# A nanobody against GrpE: reading the interface

The target was GrpE from a Saprospiraceae bacterium, a member of the family of nucleotide exchange factors for the chaperone DnaK. The binding site spanned a helical surface and neighbouring strands and loops, with many charged and polar side chains.

Target sequence: MLTEENKNPIEDLIESGNEDANPEMASSNSANLPDNSNSDELEKLKAELIDQKDKFLRLYAEFDNFKRRTSKERIDLIKTAGQDIIVELLGILDDFERAQRMSVETENKNLYPEGMELIYNKFFSLLTHKGLKALDSTGTDFNPELHEAIAEIPASSDSLKSKVIDTTEKGYYLGDKIIRFAKVVVGK

Starting nanobody sequence: QVQLQESGGGLVQAGGSLRLSCAASGNISRGLSMGWYRQAPGKEREFVAGIRSGGNTNYADSVKGRFTISRDNAKNTVYLQMNSLKPEDTAVYYCAVPLPGSSFYTLKVAYWGQGTQVTVSS

Structure prediction before any mutation:
Amino acid sequence: MLTEENKNPIEDLIESGNEDANPEMASSNSANLPDNSNSDELEKLKAELIDQKDKFLRLYAEFDNFKRRTSKERIDLIKTAGQDIIVELLGILDDFERAQRMSVETENKNLYPEGMELIYNKFFSLLTHKGLKALDSTGTDFNPELHEAIAEIPASSDSLKSKVIDTTEKGYYLGDKIIRFAKVVVGK
Amino acid sequence: QVQLQESGGGLVQAGGSLRLSCAASGNISRGLSMGWYRQAPGKEREFVAGIRSGGNTNYADSVKGRFTISRDNAKNTVYLQMNSLKPEDTAVYYCAVPLPGSSFYTLKVAYWGQGTQVTVSS
Repeated sequence: MLTEENKNPIEDLIESGNEDANPEMASSNSANLPDNSNSDELEKLKAELIDQKDKFLRLYAEFDNFKRRTSKERIDLIKTAGQDIIVELLGILDDFERAQRMSVETENKNLYPEGMELIYNKFFSLLTHKGLKALDSTGTDFNPELHEAIAEIPASSDSLKSKVIDTTEKGYYLGDKIIRFAKVVVGK
Repeated sequence: QVQLQESGGGLVQAGGSLRLSCAASGNISRGLSMGWYRQAPGKEREFVAGIRSGGNTNYADSVKGRFTISRDNAKNTVYLQMNSLKPEDTAVYYCAVPLPGSSFYTLKVAYWGQGTQVTVSS
């Protein structure tokens, strides 16, 4: 069986096997005394043992690299677990914020009653505990790594050129990763 | 319900200083954008100074260099240090939280404080 899983250190096994190939085989011939034919076979077997030991050590290194890589990949998956679900939930955050905006703009408190505000804050807090963090976009310099410009308007002053004038859809981080760019209006 | 509590207003002579505080309480996340606005008698409410959740600050031209806004990172409290006060600074000062994504200059505000009177005598 050529692919046995071995829980012991492989290097110790290789070194032990290396010792067994030596002089005891040469001295235990029962038929005739050793000759050049037996010496040539021993040298060939020694060379093969060295080659197999080298291949085994190379495989061990490859296995160790694989273990390190898969452990890192597992950590990365844990950090981003549930990302697809959280991205879908961002639309609900947007809807709450739109209702609040509408309530203020139309002076109609029925569009965003206190109960809705309580639910929004609890929902946002729960997502924050899961690693969600909103981008702070309005008033900052436009950054294409964070923002998607959906419109450009004439800047009222040179100081507002290339700045985010308004955020129409908030962007978010989940942990250290951006999961949605902010949609913004930029001064030109 | 979110409540904003202003303090630190009062009467002061021209050239003097005051420090306003605004503590946010209730059901709000820490690190909100918060700003100060003021309204003199017979005039419209205007933006004074604001601090975004990310720490960026904005000032109205009329107060730039004289007023400083800051925030206590451990609390939902913002401060407005007002130096070199002028009689034109006399107004009721309001703390506010803007609507998400809105510029301070639009006066689109989710929550207003009750206001604190600042009077600067000549």

All structures and binding effects described here were computed, not measured. Residues are numbered sequentially along each chain, without an antibody scheme, and CDR1, CDR2 and CDR3 are the nanobody's binding loops.

## The binding loops and the helical surface

The first design combined p.Ser53Tyr and p.Tyr111Asn. Ser53 in CDR2 had only grazed target Asp136, while Tyr111 in CDR3 had lain against target Glu117 and hydrogen-bonded to it. The variant was predicted to bind far less strongly than the starting nanobody and was dropped. No reliable pose emerged, so added bulk at 53 and the lost ring at 111 both remained possible causes.

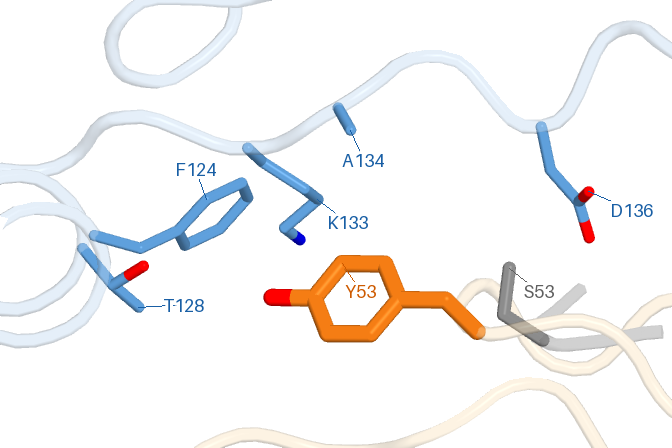
The p.Ser53Tyr substitution is shown near target Phe124, Lys133 and Asp136, with the old side chain gray, the new one orange and target residues blue. These views use one predicted model apiece and draw its polar contacts as dashes; only those that persist from model to model count as bonds in the text.

Next came p.Leu32Tyr and p.Leu99Thr. Leu32 in CDR1 had made no lasting contact, and Leu99 in CDR3 had rested on target Gln100, Arg101 and Val104. After these substitutions, the binder showed a predicted gain in affinity and became the best design so far. Tyr32 hydrogen-bonded to target Gln100 and Glu117 and packed against both and Tyr120, while Thr99 still touched target Arg101 and Val104. Tyrosine's ring and hydroxyl plausibly suited this partly aromatic, partly polar patch, though neither substitution was tested alone.

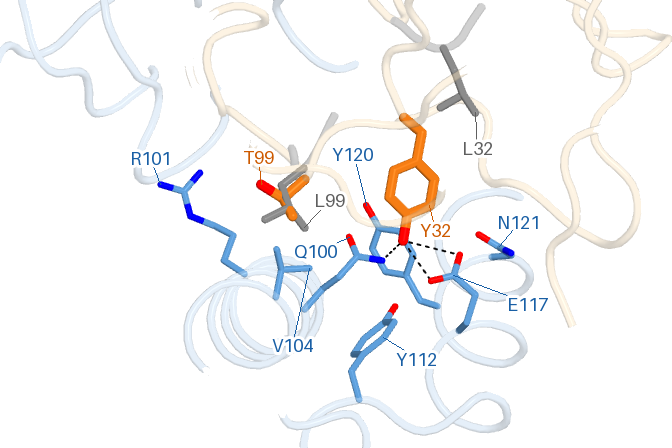
The p.Leu32Tyr and p.Leu99Thr substitutions are shown with target Gln100, Arg101, Val104, Glu117 and Tyr120.

In CDR2, p.Ser53Lys and p.Gly55Lys replaced residues that had hydrogen-bonded to target Asp136, the glycine through its backbone. With these changes, modelled engagement was greatly impaired relative to the best design so far, and neither was kept. The binder could not be placed with confidence. Lysine might seem a natural partner for aspartate, but this turn may have needed small residues.

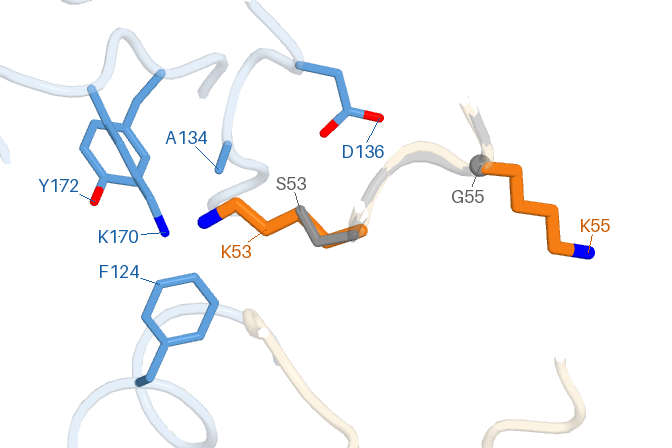
The p.Ser53Lys and p.Gly55Lys variant is laid onto the earlier pose near target Asp136, Lys170 and Tyr172.

The following design carried p.Gly31Ser and p.Asn58Glu. The backbone of Gly31 in CDR1 had hydrogen-bonded to target Lys170, whereas Asn58 in CDR2 had no consistent partner. This variant was predicted to bind more strongly than the best design so far and replaced it. Ser31 hydrogen-bonded to target Tyr120 and touched Phe124, while Glu58 merely brushed target Thr138 and Gly139. The contacts suggested a useful fit for serine beside the aromatic rings, without separating the two contributions.

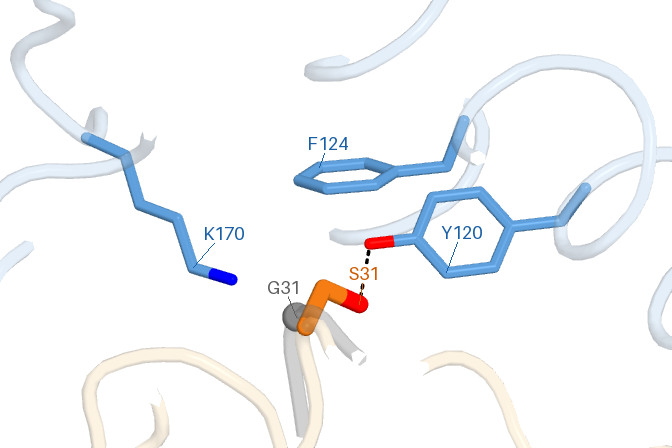
The p.Gly31Ser substitution is shown with target Tyr120, Phe124 and Lys170.

## CDR1 and CDR3 between helices and strand

Another design paired p.Tyr32Phe with p.Thr99Arg. Tyr32 had engaged target Gln100, Glu117 and Tyr120, and Thr99 had touched target Arg101 and Val104. The binder showed a large loss in predicted affinity against the best design so far and was set aside. No dependable pose was available, but the missing hydroxyl and a positive charge beside target Arg101 were both plausible liabilities.

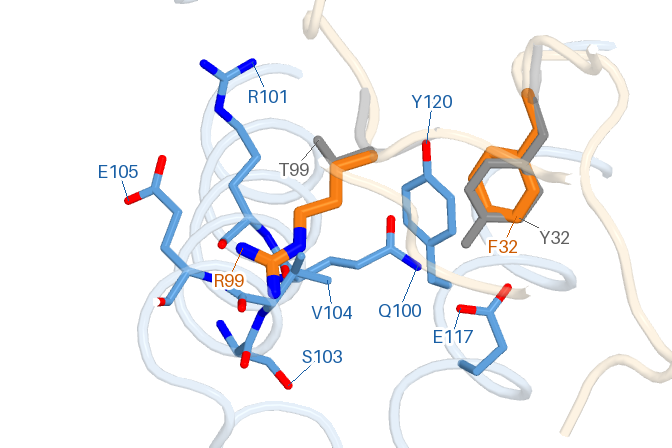
The p.Tyr32Phe and p.Thr99Arg variant is laid onto the earlier pose near target Gln100, Arg101, Val104 and Glu117.

The substitutions p.Ser29Asn and p.Gly101Arg altered residues whose backbones had formed hydrogen bonds: Ser29 in CDR1 to target Asn121, and Gly101 in CDR3 to target Thr138 and Thr167. Predicted engagement was impaired, leaving the best design so far unchanged. Asn29 touched target Asn121 without the hydrogen bond. The binder's new Arg101 bonded to target Thr138, Thr167 and Thr168 but sat near the target's own Arg101, and binder Tyr32 lost part of its hold. Repulsion and disturbed packing may have outweighed the added contacts.

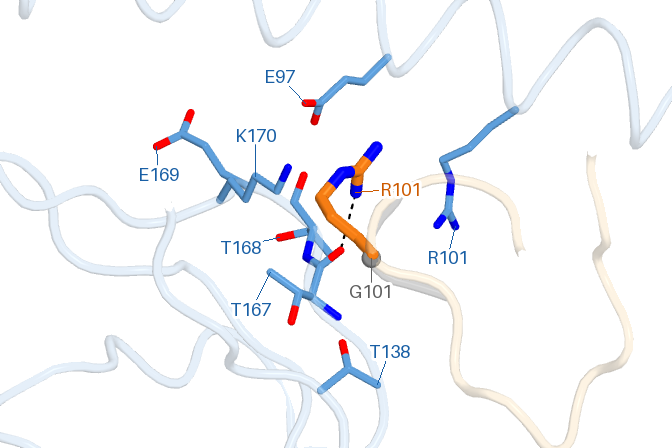
The p.Gly101Arg substitution is shown with target Arg101, Thr138, Thr167 and Thr168.

Then p.Tyr32Phe was combined with p.Pro100Ala. Tyr32 had hydrogen-bonded to target Gln100 and Glu117, while Pro100 in CDR3 had touched target Glu97 and bonded through its backbone to target Arg101. The variant was predicted to bind less strongly than the best design so far and was discarded. Ala100 preserved proline's contacts, but Phe32 only skimmed the target, and CDR2 lost contacts with target Asp136. This suggested an anchoring role for the hydroxyl, although proline's rigidity could also have mattered.

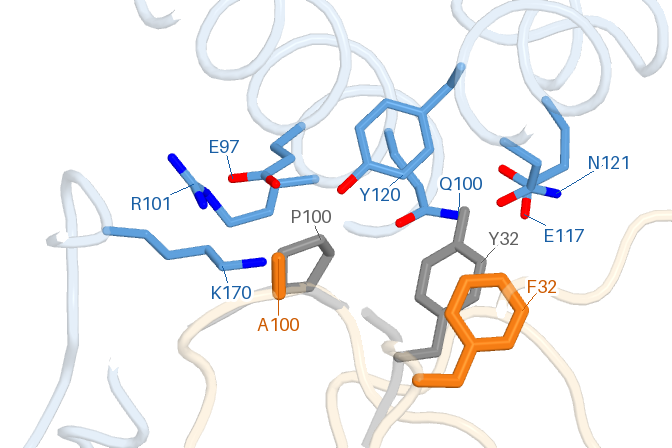
The p.Tyr32Phe and p.Pro100Ala substitutions are shown with target Glu97, Gln100, Arg101 and Glu117.

The next pair, p.Tyr32Leu and p.Gly101Arg, replaced the ring lying on target Gln100, Glu117 and Tyr120 and the glycine bonded to target Thr138 and Thr167. Computed affinity fell far below that of the best design so far, and the pair was dropped. Leu32 found no stable partner. Binder Arg101 formed a salt bridge with target Glu97 but again approached target Arg101. The bridge apparently could not offset the nearby like charge and the missing tyrosine.

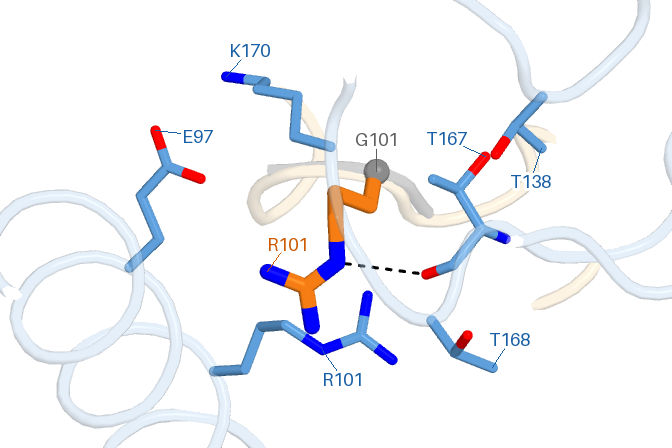
The p.Gly101Arg substitution is shown with target Glu97, Arg101, Thr167 and Lys170.

## The target's Asp136 loop and Val104 patch

A further design introduced p.Asn56Arg and p.Ala110Leu. Asn56 in CDR2 had touched target Asp136 and made a backbone hydrogen bond to it, and Ala110 in CDR3 had touched target Gln100. Predicted engagement was greatly enhanced, making this the best design so far. Arg56 formed a salt bridge with target Asp136, bonded to the Thr138 backbone and rested on Thr140, although binder residues 53 to 55 lost their bonds to Asp136. Leu110 reached across target Gln100, Val104 and Tyr112, and binder Tyr32 gained a hydrogen bond to that tyrosine. Charge pairing and fuller hydrophobic packing could both have contributed.

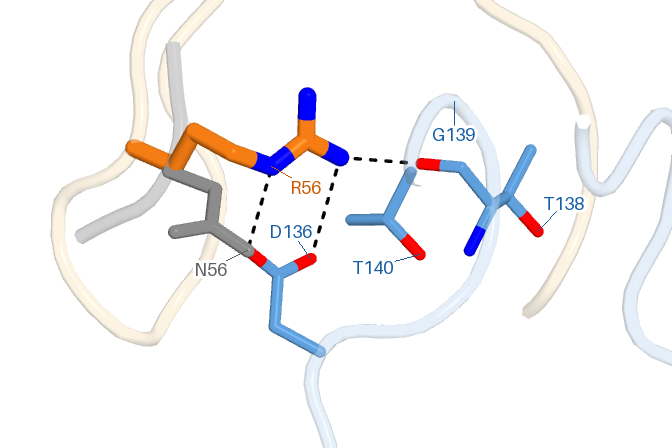
The p.Asn56Arg substitution is shown with target Asp136, Thr138, Gly139 and Thr140.

With p.Arg56Lys and p.Thr99Asp, the next design changed the salt-bridge partner of target Asp136 and the threonine against target Arg101 and Val104. It was predicted to bind far less strongly than the best design so far and was not retained. No trustworthy pose explained the result. Lysine kept the charge but lacked arginine's broad hydrogen-bonding group, and aspartate may have been poorly suited beside valine.

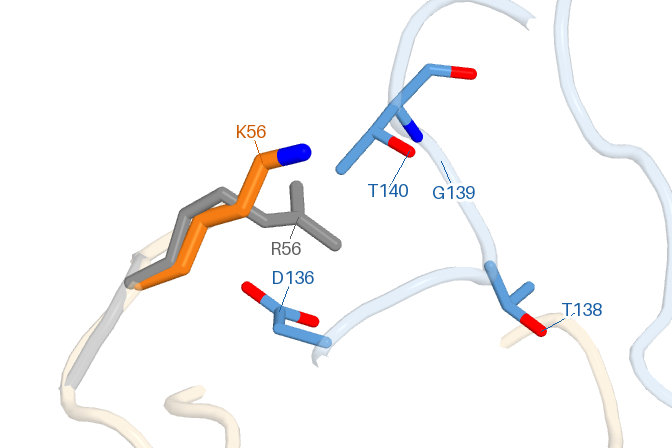
The p.Arg56Lys substitution is shown near target Asp136, Thr138 and Thr140, with the variant laid onto the earlier pose.

The substitutions p.Arg56Pro and p.Leu110Ile followed. Arg56 had engaged target Asp136, Thr138 and Thr140, and Leu110 had covered target Gln100, Val104 and Tyr112. The binder showed a predicted loss in affinity, so the best design so far stood. Pro56 touched only target Asp136, and Ile110 only target Gln100. Binder Ser53 and Gly54 regained bonds to Asp136, but these probably could not replace the salt bridge and leucine's reach.

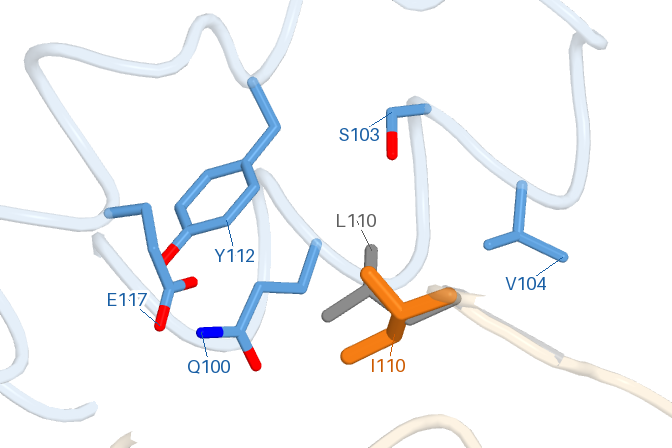
The p.Leu110Ile substitution is shown with target Gln100, Val104 and Tyr112.

## Around target Glu117 and the neighbouring surfaces

At the end of CDR3, p.Val109Thr and p.Tyr111Leu replaced a valine that had scarcely met target Val104 and the tyrosine bonded to target Glu117. Modelled engagement was greatly impaired relative to the best design so far, and both were discarded. The pose was too uncertain to interpret, although leucine could not have supplied tyrosine's side-chain hydrogen bond.

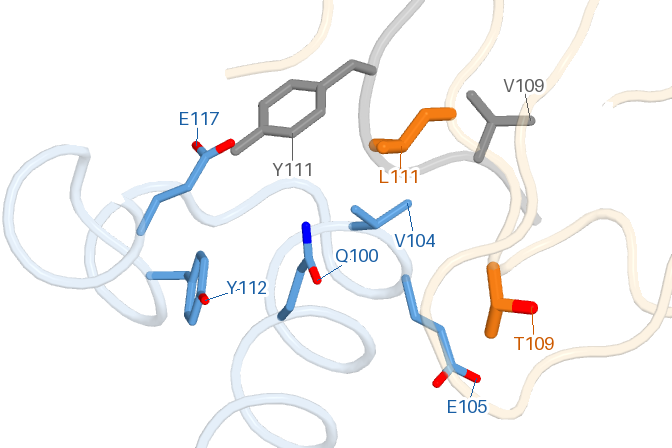
The p.Val109Thr and p.Tyr111Leu substitutions are shown with target Val104, Tyr112 and Glu117.

Another design joined p.Pro100Ala to p.Tyr111Leu. Pro100 had by now nestled against target Glu97, Gln100 and Arg101, while Tyr111 had held target Glu117. The variant was predicted to bind far less strongly than the best design so far and was dropped. Ala100 touched target Glu97 and bonded through its backbone to Gln100, but Leu111 made no persistent contact, and binder Ser29 and Ser31 lost interactions with target Tyr120. The CDR3 changes thus seemed to unsettle CDR1 too.

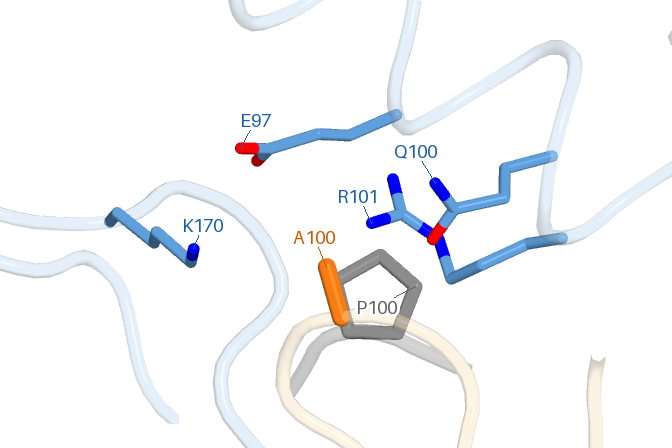
The p.Pro100Ala substitution is shown with target Glu97, Gln100 and Arg101.

Next were p.Asn27Ser and p.Thr99Asp. The backbone of Asn27 in CDR1 had bonded to target Asn121, and Thr99 had rested on target Arg101 and Val104. A large loss in predicted affinity left the best design so far in place. Ser27 kept the backbone bond and touched target Leu118. Asp99 touched target Arg101 without forming a salt bridge and lost Val104, while CDR1 lost packing against target Tyr120. Placing a charge at a partly nonpolar contact was a plausible cost.

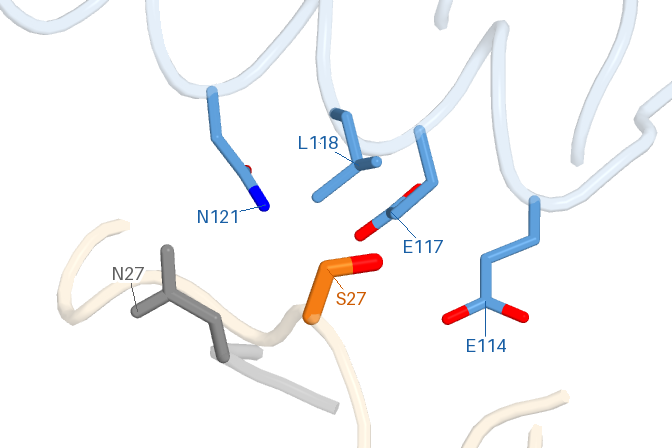
The p.Asn27Ser substitution is shown near target Leu118 and Asn121, with the old binder laid onto the new pose.

The pair p.Arg56Asn and p.Tyr111Asn changed the side chains bonded to target Asp136 and Glu117, respectively. Predicted engagement was impaired relative to the best design so far, and neither substitution was kept. Asn56 touched target Asp136 and bonded to it through the backbone, while Asn111 had no steady partner. New backbone bonds from binder Gln1 and Val2 to target Glu117 apparently did not make up for the lost side-chain interactions.

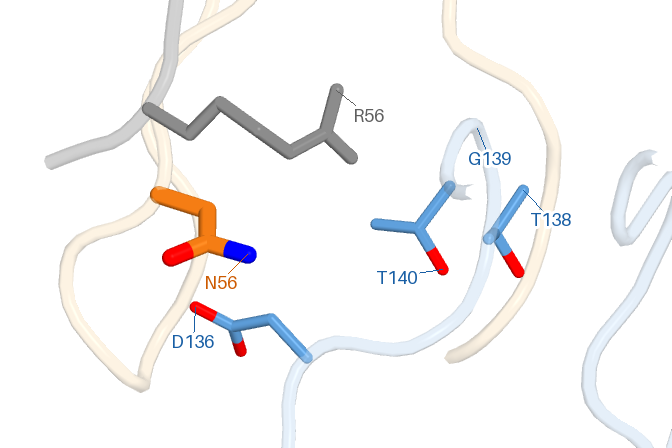
The p.Arg56Asn substitution is shown with target Asp136, Thr138 and Thr140.

## The whole interface

The overall best design carried p.Gly31Ser, p.Leu32Tyr, p.Asn56Arg, p.Asn58Glu, p.Leu99Thr and p.Ala110Leu. It was predicted to bind far more strongly than the starting nanobody, with a confidently modelled interface.

Final sequence: QVQLQESGGGLVQAGGSLRLSCAASGNISRSYSMGWYRQAPGKEREFVAGIRSGGRTEYADSVKGRFTISRDNAKNTVYLQMNSLKPEDTAVYYCAVPTPGSSFYTLKVLYWGQGTQVTVSS

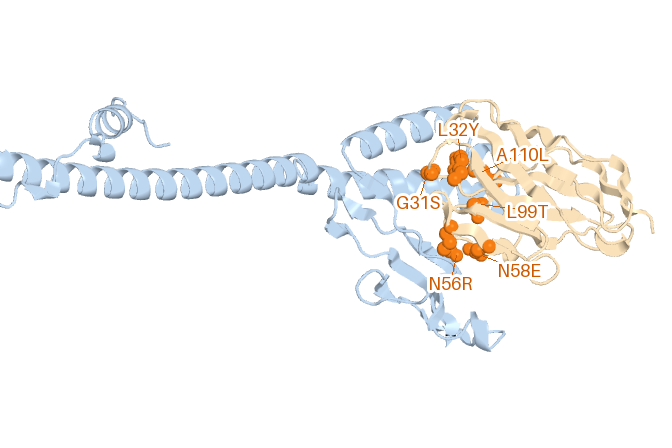
The final complex is shown with the target pale blue, the binder pale orange and the side chains that differ from the start as orange spheres.

On the target's helices, the predictions favored binder tyrosines at 32 and 111, combining ring packing with hydrogen bonds to target Glu117. They also favored a small polar serine at 31 beside target Tyr120 and Phe124, and leucine at 110 reaching target Val104 and Tyr112. At the target's Asp136 loop, they favored arginine at binder position 56. In CDR3, neutral Thr99, rigid Pro100 and small Gly101 provided packing and backbone bonds.

The predictions disfavored designs that removed either tyrosine, put large residues at binder positions 53 or 55, or placed charges at 99 or 101. Because substitutions came in pairs, these preferences remained inferences about individual positions.